Designing an antibody Fv against CsrA

The binder covers a stretch of strands and adjoining loops on CsrA, a bacterial RNA-binding regulator of translation. This surface mixes charged side chains, hydrophobic patches and exposed backbone. All structures and outcomes here are model predictions, and experiments might show something different.

Target sequence: MLALTRKKGESLVINNNIVVTILEVRGDQVKVGITAPKEVPIYREEVYVQIKEENKAAVDAEGMKALQSLIERKSTKKVEEK

Starting Fv: VH: EVQLQESGAELMKPGASVKISCKATGYNITLYNMEWIKQRPGHSLEWIGEIDPYDGWAYYNEKVKGKVTFTADASSNTAYMQLSSLTSEDSAVYYCARNGRVLDYWGQGTTLTVSS VL: DIELTQSPATLSVTPGDSVSLSCRASQSIMEQLHWYQQKSHESPRLLIKYADDLVSGIPSRFSGSGSGTDFTLSINSVETEDFGVYFCQQAMKPTLTFGGGTKLDIK

The predicted pose of the binder on its target:
Amino acid sequence: MLALTRKKGESLVINNNIVVTILEVRGDQVKVGITAPKEVPIYREEVYVQIKEENKAAVDAEGMKALQSLIERKSTKKVEEK
Amino acid sequence: EVQLQESGAELMKPGASVKISCKATGYNITLYNMEWIKQRPGHSLEWIGEIDPYDGWAYYNEKVKGKVTFTADASSNTAYMQLSSLTSEDSAVYYCARNGRVLDYWGQGTTLTVSS
Amino acid sequence: DIELTQSPATLSVTPGDSVSLSCRASQSIMEQLHWYQQKSHESPRLLIKYADDLVSGIPSRFSGSGSGTDFTLSINSVETEDFGVYFCQQAMKPTLTFGGGTKLDIK
């Protein structure tokens, strides 16, 4: 693990093309800016964990894809009727 | 499907304050940051700052600190920008724009005129 | 602040012409450049993201290129609905900044 100390307004660079900047600091909270190429996905950790859980379940993906498509079609009809 | 509807044009006196609204439909505003952009006649677009409507954390362009306040109301799906101590330099069109890493949807703009 | 310089300021063309619009950054922004179109009395519309990625629903006559400091928006065979102002925007660092615009006019 690499640990770095950064002040507000300072940045770190990953792989020459990902830049993380400390935008603001408020007590125990930090606002972080992240610049990366479009092909690099960026998630909050809790969102990433959820995606990882869904991918693990996607071993049965054909059944889930069919169900998902059906749910989405019903949601589209709701928008049109309202 | 996604639309940002801003409040109507404003005619204001110097020294007054104004609050511009940006109502979102087609998505939940707590999922995306909202940007505010100023466009004066004959000038380019100027970024004012952003708000994260999830927790109300605003981040401002240094040039406008003390002039501008962002707020958001999740229950009405609406973001707000308040400008204080108005001068003629504040006369412009003000846009809200949704930020999902790019500014993909924009409000129609609110024209603010400040005249003595 | 990262400055974006657009040239030319105005470009007068006849429908059917092909054009290139320039955007130059004061420092490297990698591919963190987006292009917007603003027609008269309208809000800006996103055309191209990340220098060269055409947005869904935008006509294929629009294309973008460049990386680092020099970027180009190209319109192959300009149509009458393409007249307006084109802005580049960097998203590399706050403050986010826009270029001064290129006005595309009918000759």

Numbering runs sequentially along each chain, without an antibody numbering scheme. Each candidate is made from the reference, the best design so far, and compared with it.

How does heavy-chain A58->H fare against the starting design?

Prediction: It fares worse. The alanine, in CDR-H2, only grazes target E24 and R26, and with histidine the model finds no reliable pose. There may be too little room for a ring.

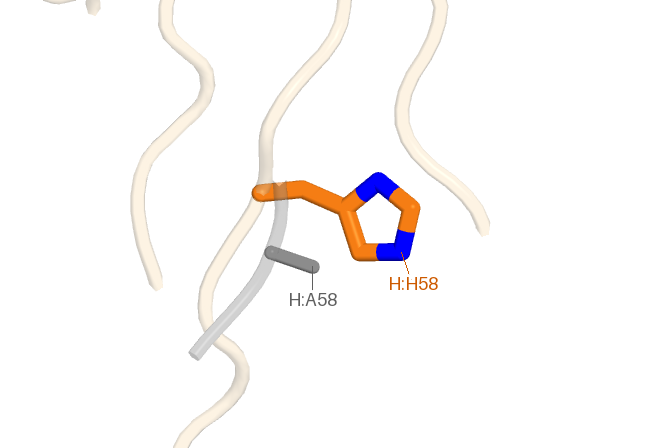
Heavy-chain A58->H, with no target residue near enough to draw; close-ups show old side chains in gray, new ones in orange and target residues in blue. Each close-up shows one of several predicted models, with close polar atoms joined by dashes; some don't hold up in repeat predictions, and the text doesn't count them.

Does heavy-chain R101->Q / light-chain D53->Y improve predicted binding?

Prediction: No, it makes binding worse. The CDR-H3 arginine hydrogen-bonds to the backbone of target A36, P37 and V40, while glutamine, in a shifted pose, bonds to that of V40 and I42. Tyrosine keeps the aspartate's packing against target K38 but loses its salt bridge. Either change could be responsible.

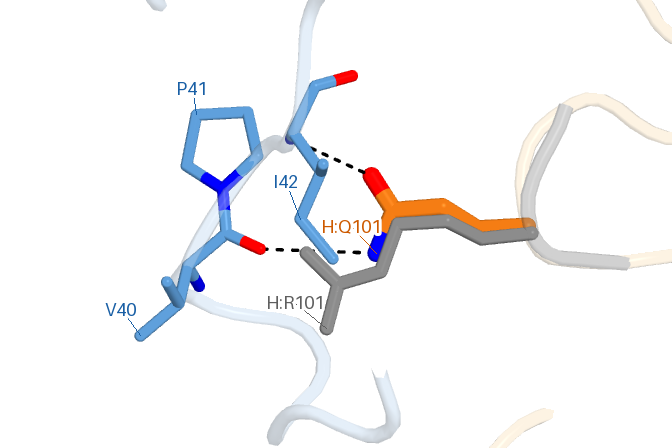
Heavy-chain R101->Q by target V40, P41 and I42, with the old binder laid onto the new pose.

True or false: heavy-chain Y59->H / light-chain Y50->A is predicted to bind less tightly than the reference.

Prediction: True, far less tightly. Heavy-chain Y59 lies against target L23, E24 and K31, and light-chain Y50 against target K38. With both replaced, no dependable pose emerges, perhaps because two packing surfaces shrink at once.

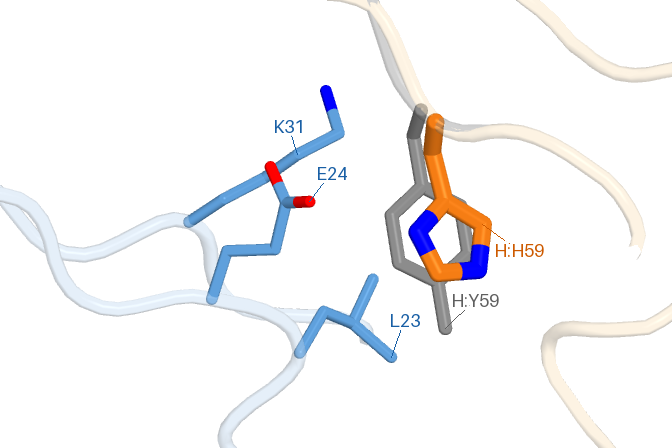
Heavy-chain Y59->H, laid onto the earlier pose, by target L23, E24 and K31.

Is heavy-chain R101->F / light-chain E31->F expected to be a tighter or a looser binder?

Prediction: Much looser. Phenylalanine cannot donate the arginine's hydrogen bonds, and the second ring replaces a glutamate that only skims target A36, P37 and K38. The model cannot place the pair confidently, and the two effects cannot be separated.

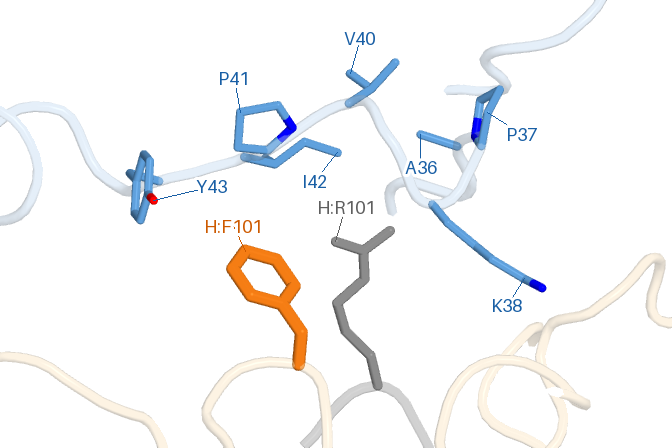
Heavy-chain R101->F by the target stretch A36 to Y43.

What is the binding outcome of heavy-chain W57->F?

Prediction: No meaningful shift. The CDR-H2 tryptophan hydrogen-bonds to target E24 and packs against E24, R26, Q29, V30 and K31. Phenylalanine loses the bond and the V30 contact but keeps the rest in an adjusted pose, suggesting that the aromatic face matters most.

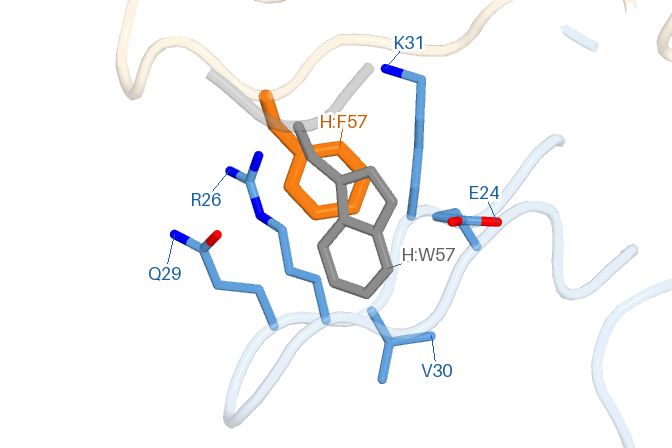
Heavy-chain W57->F by target E24, R26, Q29, V30 and K31.

How does heavy-chain A58->G compare with the reference?

Prediction: It fares better. The pose shifts, and the alanine's faint contacts give way to a hydrogen bond from the glycine backbone to target R26. Having no side chain may let the loop settle closer, which fits the histidine result. This candidate becomes the reference.

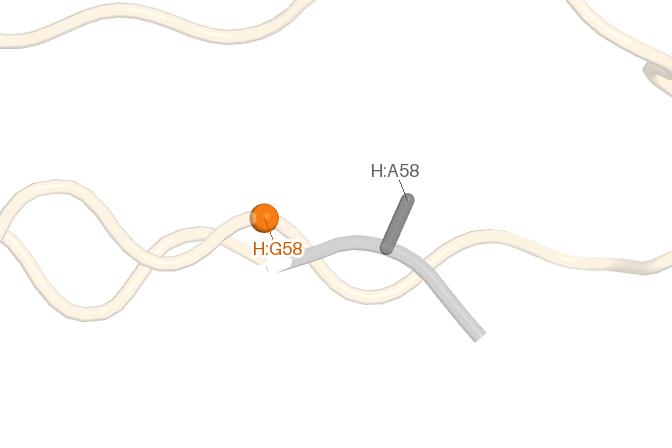
Heavy-chain A58->G, with no target residue near enough to draw.

Does heavy-chain R101->S make the modelled binder stick better?

Prediction: No, binding worsens. Serine makes no lasting target contact, giving up the hydrogen bonds to the target loop and the packing on I42. Arginine's reach and multiple donors appear well suited to this exposed backbone.

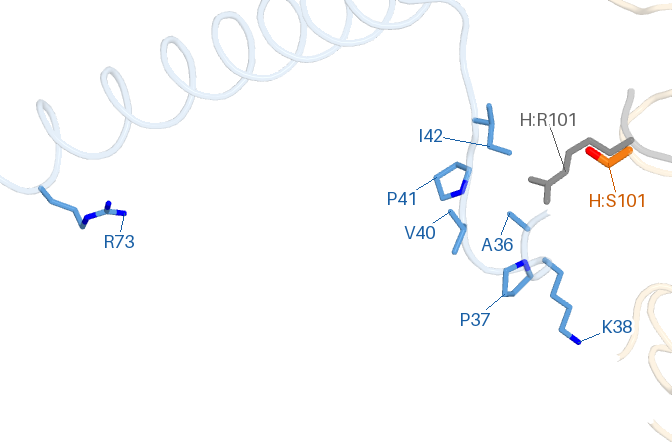
Heavy-chain R101->S by target A36, P37, K38, V40 and I42.

True or false: light-chain D53->Q weakens predicted binding.

Prediction: True. Glutamine still rests against target K38, but the pose moves and the salt bridge is gone. Tyrosine lost the same bridge, so negative charge seems to be what this CDR-L2 position contributes.

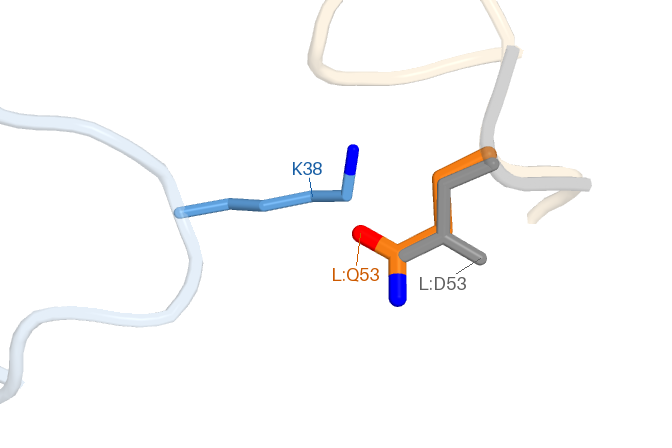
Light-chain D53->Q by target K38.

Relative to the reference, is heavy-chain L31->N / Y59->M tighter or looser in the model?

Prediction: Neither; affinity is about the same. Methionine packs against target L23, E24 and K31 as tyrosine does, so a ring seems optional here. Heavy-chain position 31 merely trades a glancing contact with target E72 for one with R73.

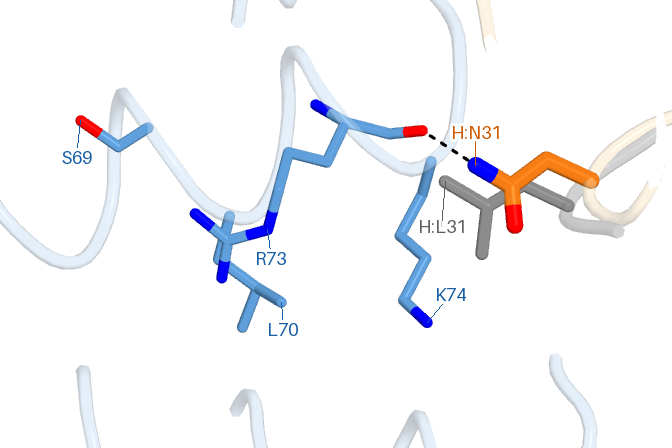
Heavy-chain L31->N by target S69, L70, R73 and K74.

What does heavy-chain D55->F / Y59->N do to binding?

Prediction: A large reduction. Phenylalanine gains a contact with target Q29, but asparagine keeps only K31 of the tyrosine's partners. As the pose moves, light-chain M30 leaves target N17 and light-chain M92 loses its hydrogen bond to target T35. A short polar residue probably covers target L23 poorly, though the phenylalanine may share the blame.

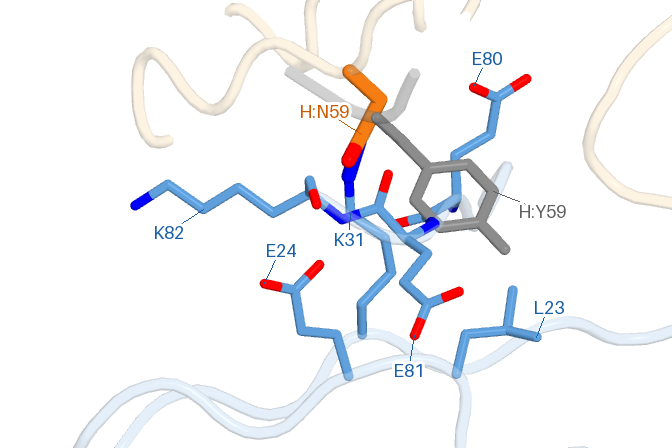
Heavy-chain Y59->N by target L23, E24 and K31.

How does heavy-chain N99->D / light-chain P94->K fare?

Prediction: It fares better. Neither residue at heavy-chain 99 holds a target contact, and lysine packs on target L23 as proline did. In the shifted pose, heavy-chain L31 and Y32 engage target E72. The mutated residues' own contacts do not explain the gain, and both carry forward in the new reference.

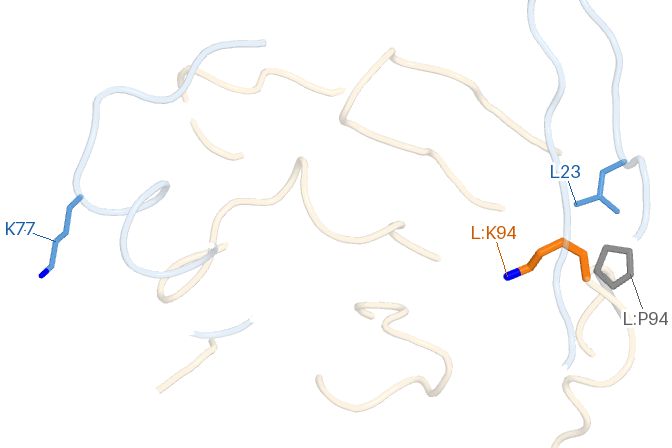
Light-chain P94->K by target L23 and K77.

Does light-chain Y50->S improve predicted binding?

Prediction: No, it makes binding worse. Tyrosine lies against target K38, whereas serine hardly reaches it, and heavy-chain contacts with target E72 and S75 also disappear. A broad ring probably supports the lysine's long side chain better.

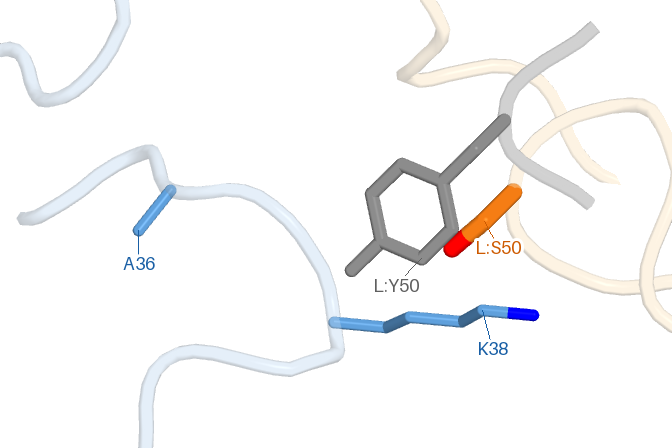
Light-chain Y50->S by target A36 and K38.

True or false: heavy-chain T30->I / W57->F is predicted to bind less tightly.

Prediction: False; binding is roughly equal. Phenylalanine again keeps most of the tryptophan's packing. Threonine only brushed target R44, while isoleucine meets target I71. Neighbouring CDR-H1 residues exchange target E72 and S75 for M64 and Q68, with no evident net benefit.

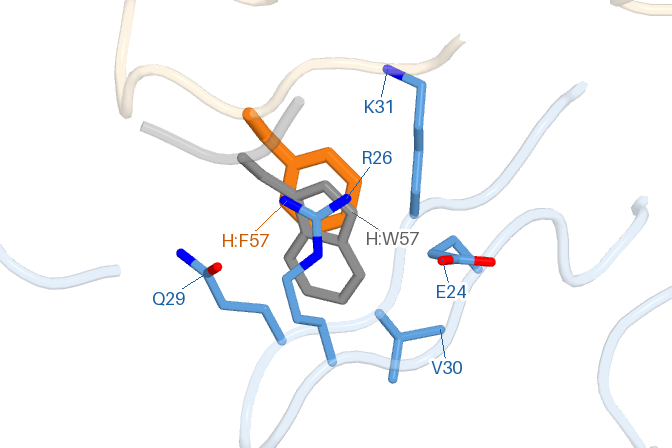
Heavy-chain W57->F by target E24, R26, Q29, V30 and K31.

Is heavy-chain N28->T expected to bind more tightly or more loosely?

Prediction: Neither; it about matches the reference. Asparagine packs on target S75 and makes a backbone hydrogen bond to T76. Threonine keeps neither, and the nearby contacts with target E72 lapse too, so this part of the target's tail seems to contribute little.

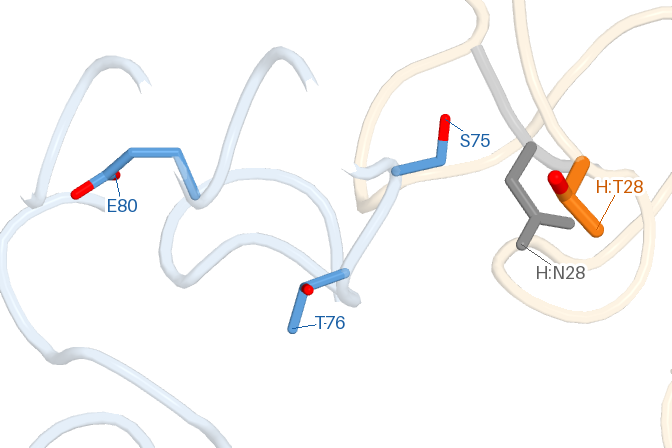
Heavy-chain N28->T by target S75, T76 and E80.

What is the binding outcome of heavy-chain I29->F / G56->N?

Prediction: An improvement. Neither position touches the target steadily, before or after, and some packing on target E72 is lost, so contacts do not account for it. The mutations might influence the shapes of CDR-H1 and CDR-H2. Both enter the new reference.

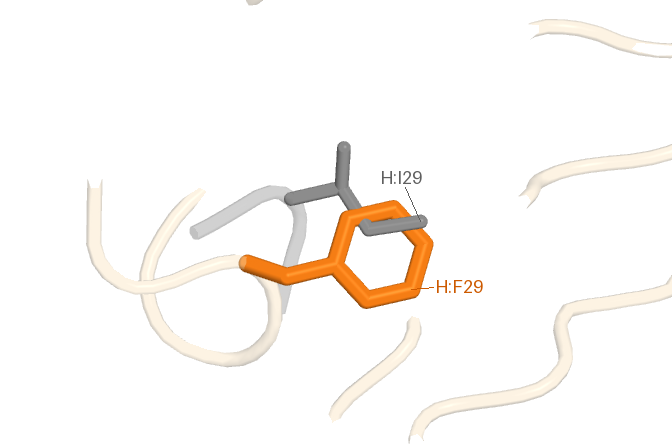
Heavy-chain I29->F, with no target residue near enough to draw.

How does heavy-chain D55->S / R98->F compare with the reference?

Prediction: It fares worse. Position 55 still only grazes target Q29, and position 98 still has no stable target contact. The pose moves, however, taking heavy-chain Y54 off target R44 and E46, and light-chain K94 off target L23. The harm is probably indirect and could come from either mutation.

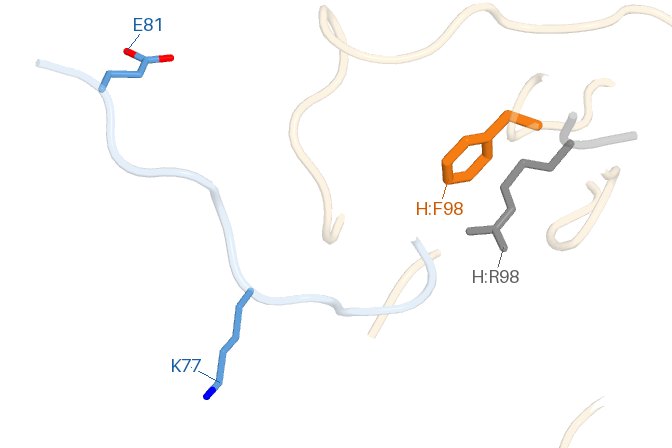
Heavy-chain R98->F by target K77 and E81.

Does heavy-chain W57->R strengthen predicted binding?

Prediction: No, it weakens it. Arginine hydrogen-bonds to target Q29 and packs on R26, but gives up the rest of the tryptophan's contacts. It also brings positive charge close to target R26, which probably adds repulsion.

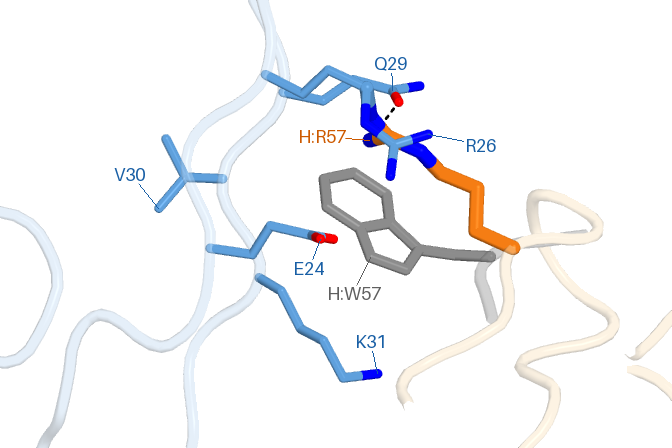
Heavy-chain W57->R by target E24, R26, Q29, V30 and K31.

True or false: heavy-chain W57->D lowers predicted affinity.

Prediction: True. Aspartate forms salt bridges with target R26 and K31, but the broad packing is gone. Heavy-chain E50 also loses its own bridge to target K31, and light-chain M30 leaves target N17. With either charge faring worse and phenylalanine holding level, this site appears to prefer a flat aromatic surface.

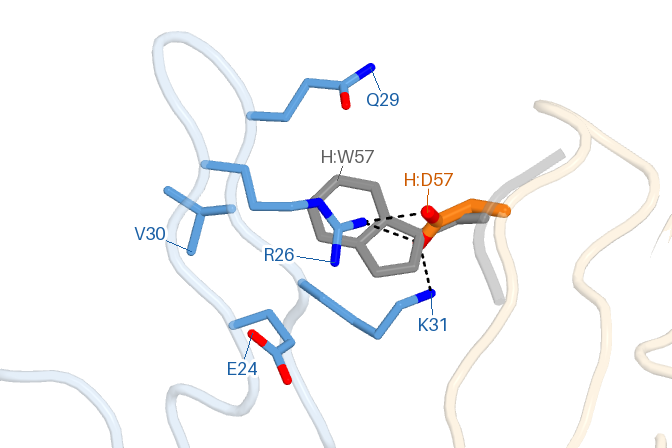
Heavy-chain W57->D by target E24, R26, Q29, V30 and K31.

The best design overall carries heavy-chain I29->F / G56->N / A58->G / N99->D and light-chain P94->K. It is predicted to bind far better than the starting Fv, with a confidently modelled interface.

Final Fv: VH: EVQLQESGAELMKPGASVKISCKATGYNFTLYNMEWIKQRPGHSLEWIGEIDPYDNWGYYNEKVKGKVTFTADASSNTAYMQLSSLTSEDSAVYYCARDGRVLDYWGQGTTLTVSS VL: DIELTQSPATLSVTPGDSVSLSCRASQSIMEQLHWYQQKSHESPRLLIKYADDLVSGIPSRFSGSGSGTDFTLSINSVETEDFGVYFCQQAMKKTLTFGGGTKLDIK

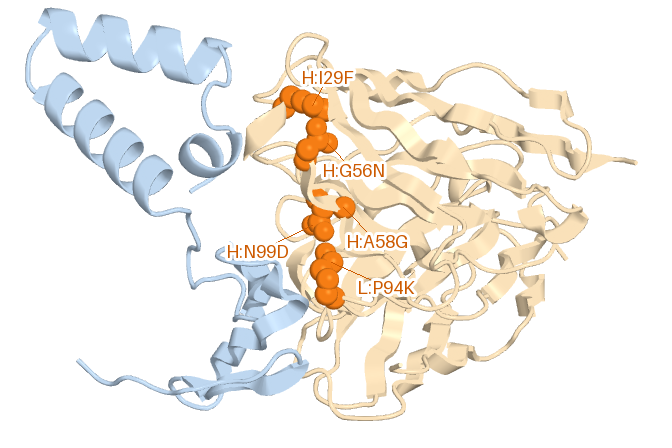
The final complex, with the target pale blue, the binder pale orange and side chains that differ from the start as orange spheres.

Against the target strand residues from L23 to K31, the predictions favor an aromatic residue at heavy-chain 57, glycine at 58 and a sizeable packing side chain, tyrosine or methionine, at 59. Along the target loop, they favor arginine at heavy-chain 101 to bond with exposed backbone, plus light-chain Y50 and D53 to give target K38 both a ring and an opposite charge. Heavy-chain E50 and D52 form salt bridges with target K31 and R44, though neither is varied here. The other retained mutations help as pairs, for reasons that remain unclear.

The predictions argue against charge at heavy-chain 57, bulk at 58, replacing the arginine at 101, and shrinking light-chain Y50 or neutralizing light-chain D53. Shorter polar residues at heavy-chain 59 also look risky, although they appear only alongside other mutations. Contacts with the target's tail come and go with little apparent effect, so the strands and loop deserve priority.